# Mutating a minibinder against a Pseudoalteromonas spore coat protein U domain-containing protein

Target sequence: MNTLLKSLLAATAITSMGAAAAVLDTSGTEAKFTFEGTIQPMCKTSSGNNNSVTGLKLDSSQQTQEIGTLDVWCNTGENATTEYTSANGGFLVANNAKGSKIAYTLNIGDTAGIDLQTGAYKHTKATAAGTGSAGETQATSLKITPQSNGLNDAGTYSDTITVTVSPN

Starting binder sequence: DEVDITVEGDSPFAAFDESSELARRLMKERGRNSVVVNARWKGRRFRFSFWRDDDGRLRFREEIRIAA

Modelled complex:
Amino acid sequence: MNTLLKSLLAATAITSMGAAAAVLDTSGTEAKFTFEGTIQPMCKTSSGNNNSVTGLKLDSSQQTQEIGTLDVWCNTGENATTEYTSANGGFLVANNAKGSKIAYTLNIGDTAGIDLQTGAYKHTKATAAGTGSAGETQATSLKITPQSNGLNDAGTYSDTITVTVSPN
Amino acid sequence: DEVDITVEGDSPFAAFDESSELARRLMKERGRNSVVVNARWKGRRFRFSFWRDDDGRLRFREEIRIAA
């Protein structure tokens, strides 16, 4: 037991001396310079609208209506996680005294019927191929379908959709 | 803090690039943890919210208002 412990301490000292001895690898004297830099993962977005979409139709036809597009670039290259949230919890809310609500669903590209009432929705967005490029991606279409019934209270109904991006 | 800028340039992400550069500068100069930037670029309007997370990384959201 004591012999094994002394052997372990000697191995530890040799490991510490081994690191110092690697620094003292000295038979042909050299100076070593280490250079490094880090490019952190990052993303950019560009929506294809004026950040404010007005004139939504809220009649009983419940038309699916374009609110714009989203383009994404990340320096990690292949795809990104986009996360969509609603300030009003998946509702258009009126400026009236009641705060009347109309639920809506979101379409992200070909994915339809997204319900933001249950919280954030994560969508995998393809980005430009290859790192170091601000290459073109397909802009993802964004549409909403209001669940208006033709009997909704008077008012200006609104919501804010927030998109957060994480590189993968 | 909330600021408005007009962005020039032809980069597809020019509005983001100038907004994020301004946000970094304002957070440092004013000691703030968050900034909202409203950008106008090529007749389009953008709204970005920037903040520092617990690791000190710059995070952002793009916001789209929808109304009837």

All structures and outcomes here came from computation, not from laboratory measurement.

## Variant 1: p.Phe16Thr and p.Ile66Met

Binder Phe16, in helix 1, rested against target Lys44. Binder Ile66, in strand 4, sat among target Val53, Ile67, Leu92, Ile144 and Asp159. Relative to the parent sequence (the best design so far, here the starting one), the two mutations were expected to reduce affinity and were discarded.

Thr16 kept Lys44 and hydrogen-bonded to the target's Thr45 backbone. Met66 left Val53 but reached target Leu56, Tyr104 and Ile161. Losing an aromatic ring, or making a strand residue more flexible, may have outweighed these additions.

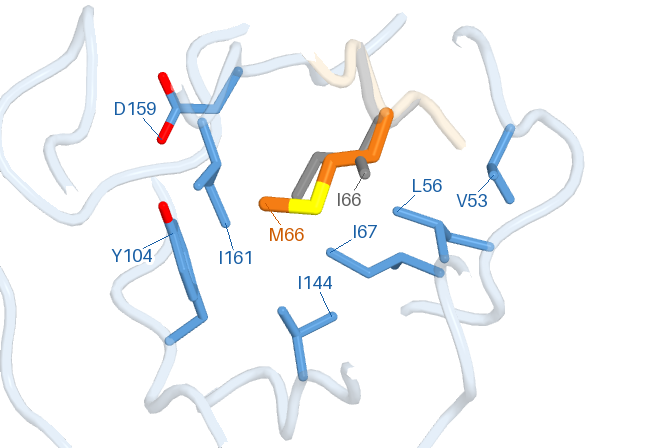
Close-up of p.Ile66Met, with the old side chain gray, the new one orange, and target residues including Val53, Leu56, Tyr104 and Ile161 blue. Here and below, any dashes link polar atoms that lie close in one sampled model; the text goes by what most predictions agree on, which may be fewer bonds.

## Variant 2: p.Phe46Pro, p.Arg57Tyr and p.Glu63Asp

Binder Phe46, in a loop, lay against target Ser46. In strand 4, Arg57 grazed target Gln40 and Glu63 contacted target Thr160. The predicted effect was positive, and this variant became the parent sequence.

Tyr57 packed against Gln40 and hydrogen-bonded to it, while Asp63 kept Thr160 and added a hydrogen bond to target Thr162. Pro46 only brushed target Ser47, and binder Arg65 lost backbone bonds. Better pairing with polar target side chains could explain the gain, but no mutation could be credited individually.

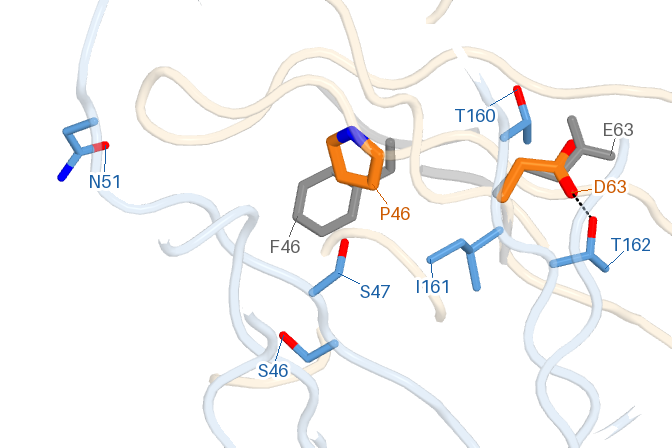
Close-up of p.Glu63Asp and p.Phe46Pro with target Ser46, Ser47, Thr160 and Thr162.

## Variant 3: p.Phe16Leu and p.Ile66Arg

Binder Phe16 leaned on target Lys44, and Ile66 nestled among target Ile67, Leu92, Ile144 and Ile161. This pair was predicted to impair binding severely and was dropped.

No reliable bound structure emerged. Burying a charged arginine among hydrophobic side chains was the likeliest cost, although Leu16 may have contributed.

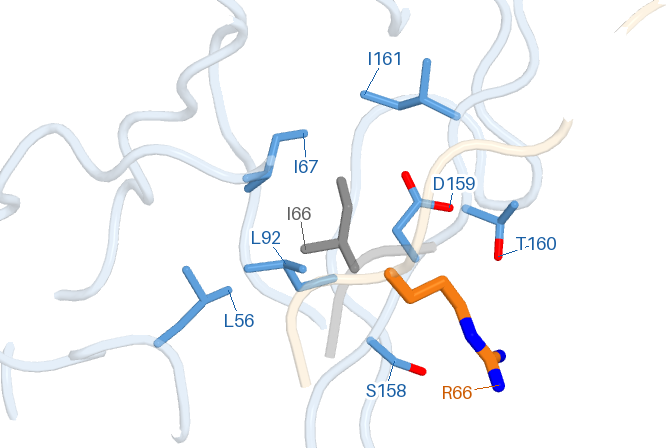
Close-up of p.Ile66Arg with target Leu56, Ile67, Leu92 and Ile161.

## Variant 4: p.Phe60Arg and p.Glu62Arg

In binder strand 4, Phe60 covered target Cys43, Lys44 and Thr45. Glu62 hydrogen-bonded to target Thr45 and Ser47 and paired its backbone with Val163. The variant was computed to be highly unfavorable, so the parent sequence stayed.

The binder's placement became uncertain. Arginines would have replaced both a hydrophobic ring and a hydrogen-bond acceptor, and may have been repelled by target Lys44.

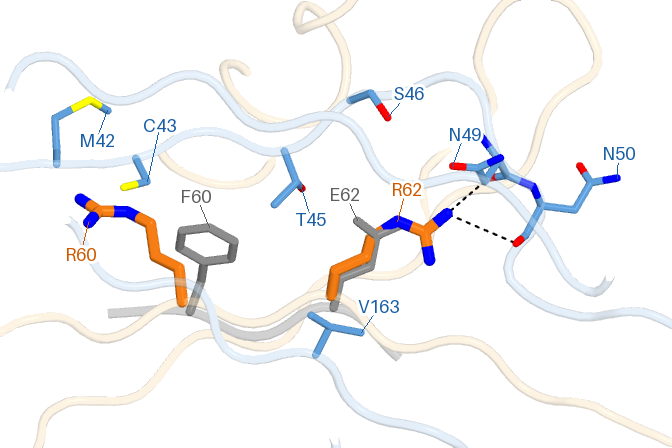
Close-up of p.Glu62Arg and p.Phe60Arg with target Cys43, Thr45, Asn49 and Val163.

## Variant 5: p.Arg44Leu

Binder Arg44, a loop residue, lay against target Gly48. The mutation was predicted to be damaging and was not kept.

Leu44 still touched Gly48, and binder Ile64 gained target Asn49, so the contacts did not explain the loss. Arginine may simply have suited this polar target loop better.

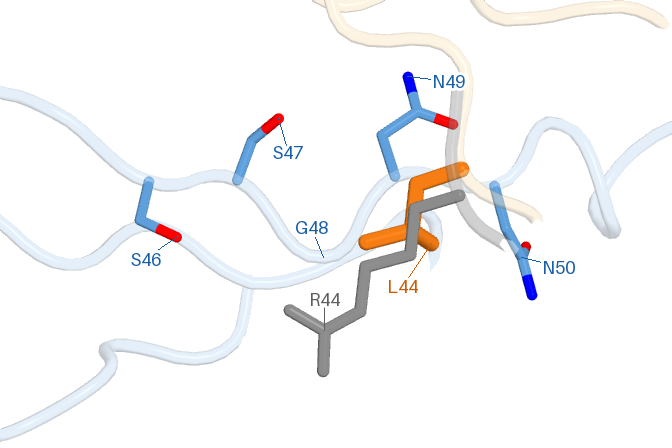
Close-up of p.Arg44Leu with target residues Ser46 through Asn50.

## Variant 6: p.Phe48Trp and p.Glu62Trp

Binder Phe48, in strand 3, made only glancing contact with target Thr45, while Glu62 hydrogen-bonded to target Thr45 and Ser47. The tryptophans were expected to reduce affinity sharply and were rejected.

The complex could not be modelled with confidence. The bulky rings may have crowded the area around Thr45, and Trp62 could not have reproduced the carboxylate's hydrogen bonds.

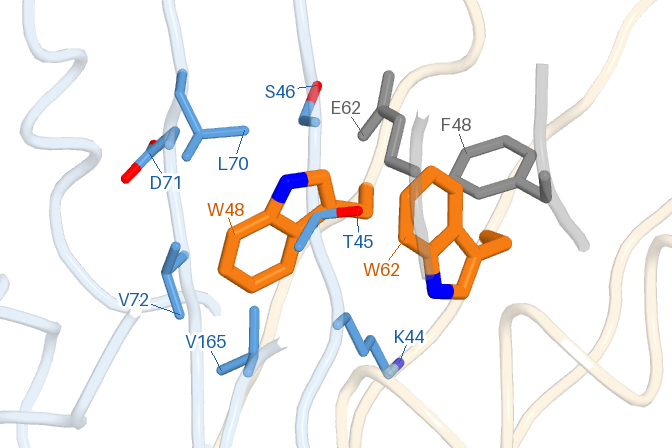
Close-up of p.Glu62Trp and p.Phe48Trp, laid onto the parent's pose, with target Lys44, Thr45, Ser46 and Val165.

## Variant 7: p.Phe13Glu

Binder Phe13, in helix 1, spread across target Lys44, Thr45, Ser46, Asp71, Val72 and Trp73. Replacing it was predicted to improve binding, and Glu13 entered the parent sequence.

Glu13 only skimmed Thr45 and Ser46, and binder Pro12 lost its backbone bond to Ser46. However, binder Phe16 and Phe48 now packed against Thr45, and binder Trp51 reached target Thr164. Removing the ring may have let the binder settle differently, with an acid that suited the neighborhood of Lys44.

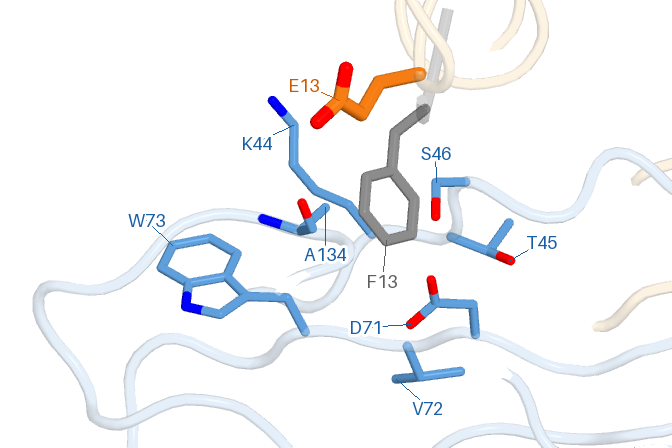
Close-up of p.Phe13Glu with target Lys44, Thr45, Ser46, Asp71, Val72 and Trp73.

## Variant 8: p.Pro12Gly

Binder Pro12, in helix 1, lightly touched target Ser46. Glycine was predicted to be tolerated, with essentially no change, and the parent sequence was retained.

Gly12 grazed target Thr45 and Ser46. Binder Glu13 formed a salt bridge with target Lys44, and Arg65 reached target Ser52. Added backbone flexibility may have offset these contacts.

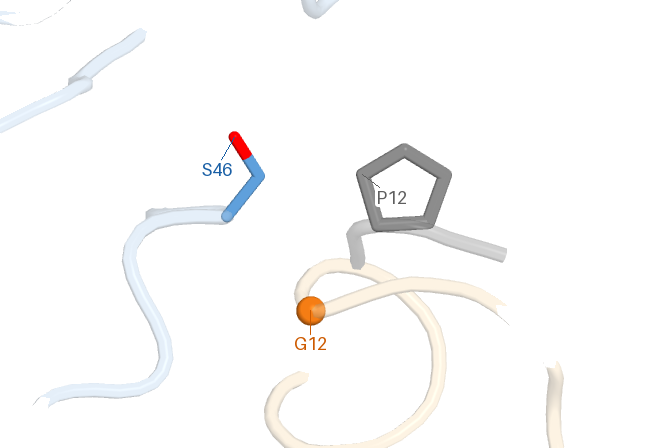
Close-up of p.Pro12Gly with target Ser46.

## Variant 9: p.Glu13Phe and p.Asp63Glu

These mutations restored two starting residues. Binder Glu13 had been skimming target Thr45 and Ser46, while Asp63 contacted target Thr160 and hydrogen-bonded to Thr162. The predicted effect was negative, and neither was carried forward.

Phe13 regained its broad footprint, but binder Phe16 and Phe48 lost target Thr45, and Trp51 lost target Thr164, reversing the shifts of variant 7. Glu63 made only marginal contact. The ring's return probably accounted for some of the loss, leaving the share of position 63 unresolved.

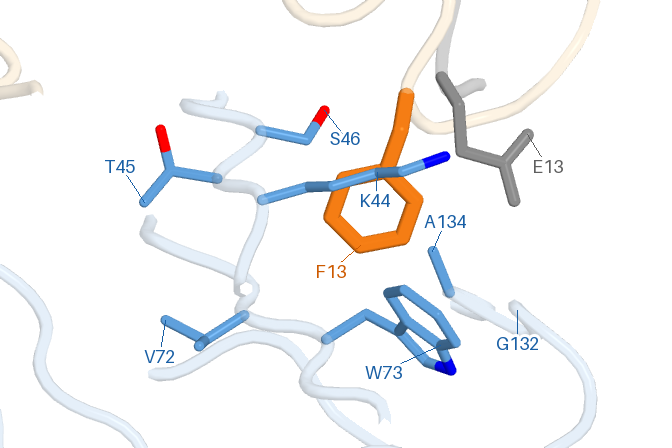
Close-up of p.Glu13Phe with target Lys44, Thr45, Ser46, Val72 and Trp73.

## Variant 10: p.Asp17Gly, p.Trp51Phe and p.Ala68Phe

Binder Asp17, in helix 1, formed a salt bridge with target Lys44, and Trp51, in strand 3, contacted target Thr164. The terminal Ala68 tucked against target Leu56 and Leu58 and bonded to the Tyr157 backbone. The combination was predicted to be very damaging and was set aside.

No dependable binding mode was found. The lost salt bridge, a helix weakened by glycine, a smaller ring at 51 or crowding at 68 could each have been responsible.

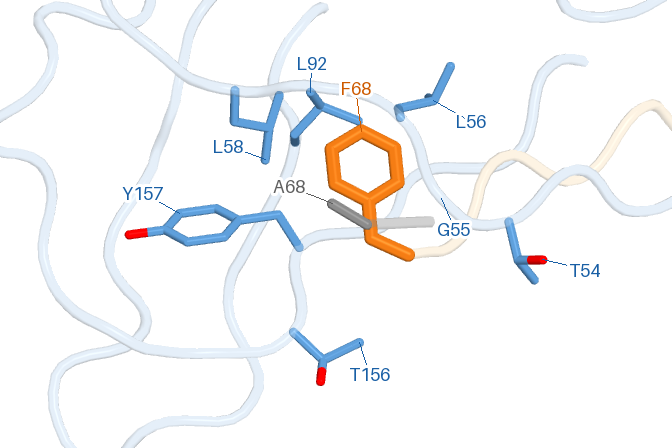
Close-up of p.Ala68Phe with target Leu56, Leu58 and Tyr157.

## Variant 11: p.Arg61Phe, p.Ile64Leu and p.Ala68Val

In binder strand 4, Arg61 lay across target Thr162 and Thr164, while Ile64 touched target Asn49 and paired its backbone with Ile161. Ala68 adjoined target Leu56 and Leu58. These mutations were predicted to impair binding greatly, and the parent sequence stood.

The model gave no trustworthy complex. Leucine favors strands less than isoleucine, and valine may have been too large at 68, but neither effect could be separated from the loss of Arg61.

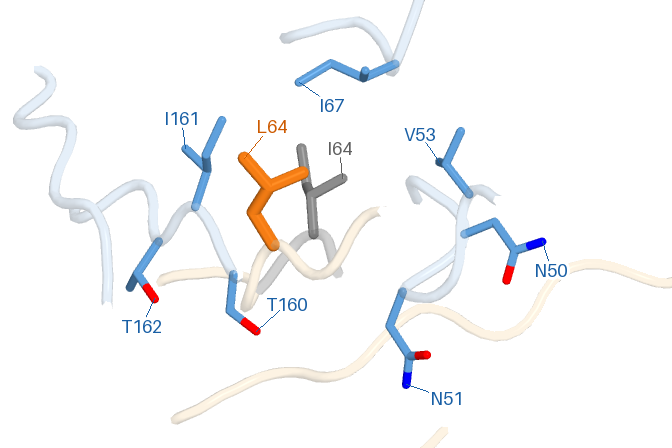
Close-up of p.Ile64Leu, laid onto the parent's pose, with target Val53, Ile67 and Ile161.

## Variant 12: p.Pro12Asn and p.Phe16Glu

In helix 1, binder Pro12 brushed target Ser46, and Phe16 packed against target Lys44 and Thr45. The predicted effect was strongly negative, so the pair was discarded.

The variant could not be placed reliably. Since position 12 had accepted glycine, suspicion fell more on Glu16, which removed a ring that probably sheltered the aliphatic part of Lys44. Asn12 was not tested alone, however.

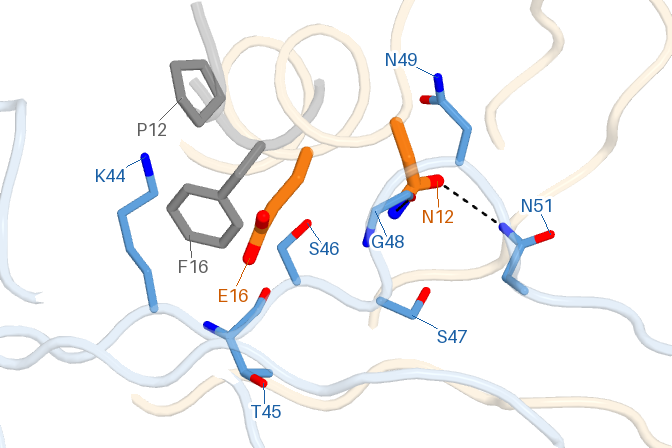
Close-up of p.Phe16Glu and p.Pro12Asn with target Lys44, Thr45 and Ser46.

## Variant 13: p.Glu62Leu

In the current parent sequence, binder Glu62 hydrogen-bonded to target Asn49, including its backbone, and still paired with the Val163 backbone. Leucine was expected to reduce affinity drastically and was not adopted.

This mutation alone left the bound arrangement unresolved. Leucine, like arginine and tryptophan earlier, lacks a side-chain oxygen to accept hydrogen bonds, suggesting that the carboxylate anchored the target's polar loop.

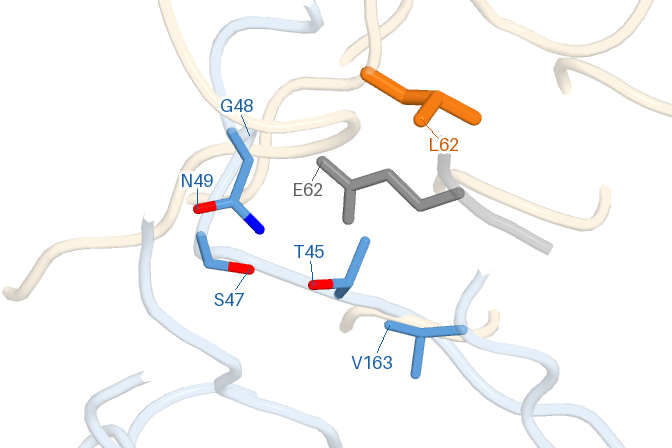
Close-up of p.Glu62Leu, laid onto the parent's pose, with target Thr45, Ser47, Asn49 and Val163.

## Variant 14: p.Arg44Glu and p.Arg59Ser

Binder Arg44 hydrogen-bonded to the target's Ser47 backbone. Arg59, in strand 4, bonded to the target's Val165 backbone and to Ser166, which it also lay against. The variant was computed to be markedly unfavorable and was dropped.

Glu44 made no lasting contact, and Ser59 kept only a hydrogen bond to Ser166. Binder Tyr57 lost its packing on target Gln40, while Glu62 and Ile64 lost interactions with target Asn49. Neither replacement seemed able to match arginine's reach to backbone carbonyls.

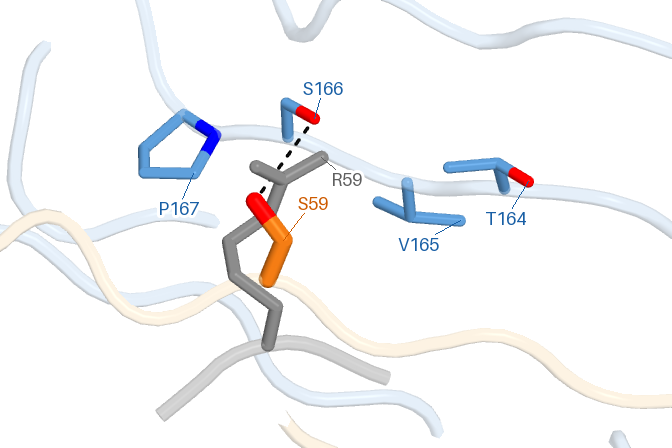
Close-up of p.Arg59Ser with target Thr164, Val165, Ser166 and Pro167.

## Variant 15: p.Ser20Gln

Binder Ser20, in helix 1, had no consistent contact with the target. Glutamine was predicted to be neutral, and the parent sequence was unchanged.

Gln20 just reached target Cys43, apparently too lightly to matter.

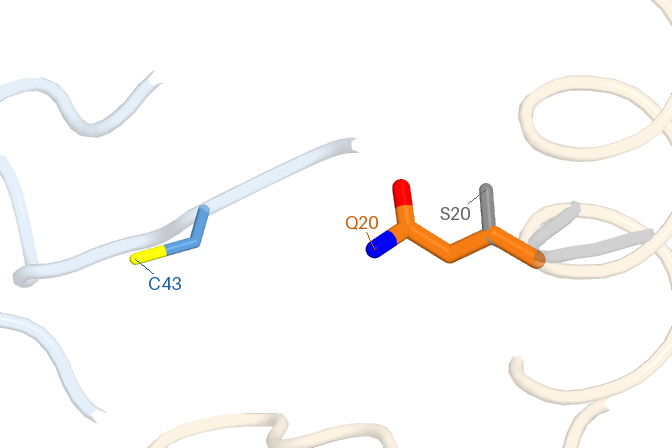
Close-up of p.Ser20Gln with target Cys43.

## Variant 16: p.Pro12Gly and p.Ser20Gln

Binder Pro12 grazed target Ser46, whereas Ser20 had no regular target partner. Together, the mutations were predicted to be advantageous, and both were kept.

Gly12 brushed target Thr45, Ser46 and Gly48, and Gln20 brushed target Cys43. Binder Glu13 formed a salt bridge with target Lys44, Trp41 met target Gly48, and the Arg65 backbone bonded to target Asn51, although Phe48 lost Thr45. As each mutation had been neutral alone, small adjustments along the helix may have added up.

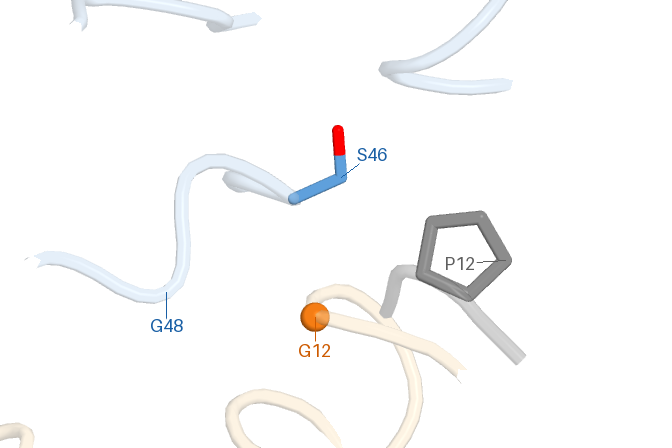
Close-up of p.Pro12Gly, with the old binder laid onto the new pose, showing target Ser46 and Gly48.

## The resulting design

Variant 16 was the best design overall, with a confidently modelled interface and far better predicted binding than the start. It carried p.Pro12Gly, p.Phe13Glu, p.Ser20Gln, p.Phe46Pro, p.Arg57Tyr and p.Glu63Asp.

Final binder sequence: DEVDITVEGDSGEAAFDESQELARRLMKERGRNSVVVNARWKGRRPRFSFWRDDDGYLRFREDIRIAA

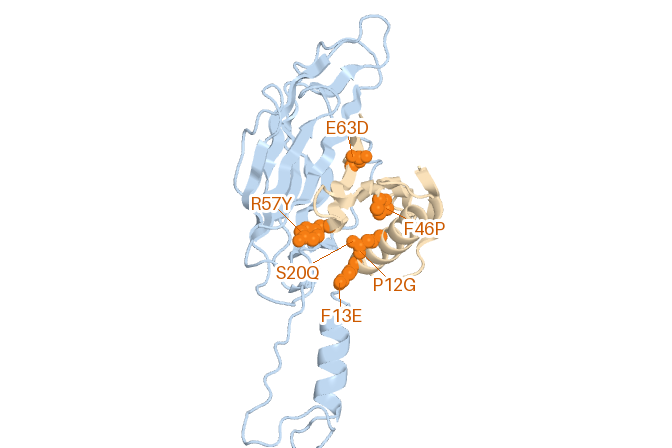
The whole final complex, with the target pale blue, the binder pale orange and side chains that differ from the start as orange spheres.

## What this target wants from a binder

The predictions favored a binder strand paired along the target's Tyr157 to Val165 stretch, through the backbones of binder residues 60, 62, 64, 66 and 68. The clearest side-chain preference was Glu62, which hydrogen-bonded to the target's polar Thr45 to Asn49 segment. Hydrophobic Phe60, Ile64 and Ile66 and a small Ala68 also appeared worth keeping, though they were only changed alongside other residues.

Around target Lys44, the predictions favored acids at binder positions 13 and 17 and a ring at 16, with Gly12 and Gln20 helping as a pair. Polar target surfaces seemed to suit Arg44, Tyr57, Arg59 and Asp63, of which only Arg44 was tested alone.

The predictions argued against leucine at 44 or 62, and against phenylalanine at 13 despite its extensive contacts. More tentatively, they disfavored charge at 16, 60 or 66 and extra bulk at 68.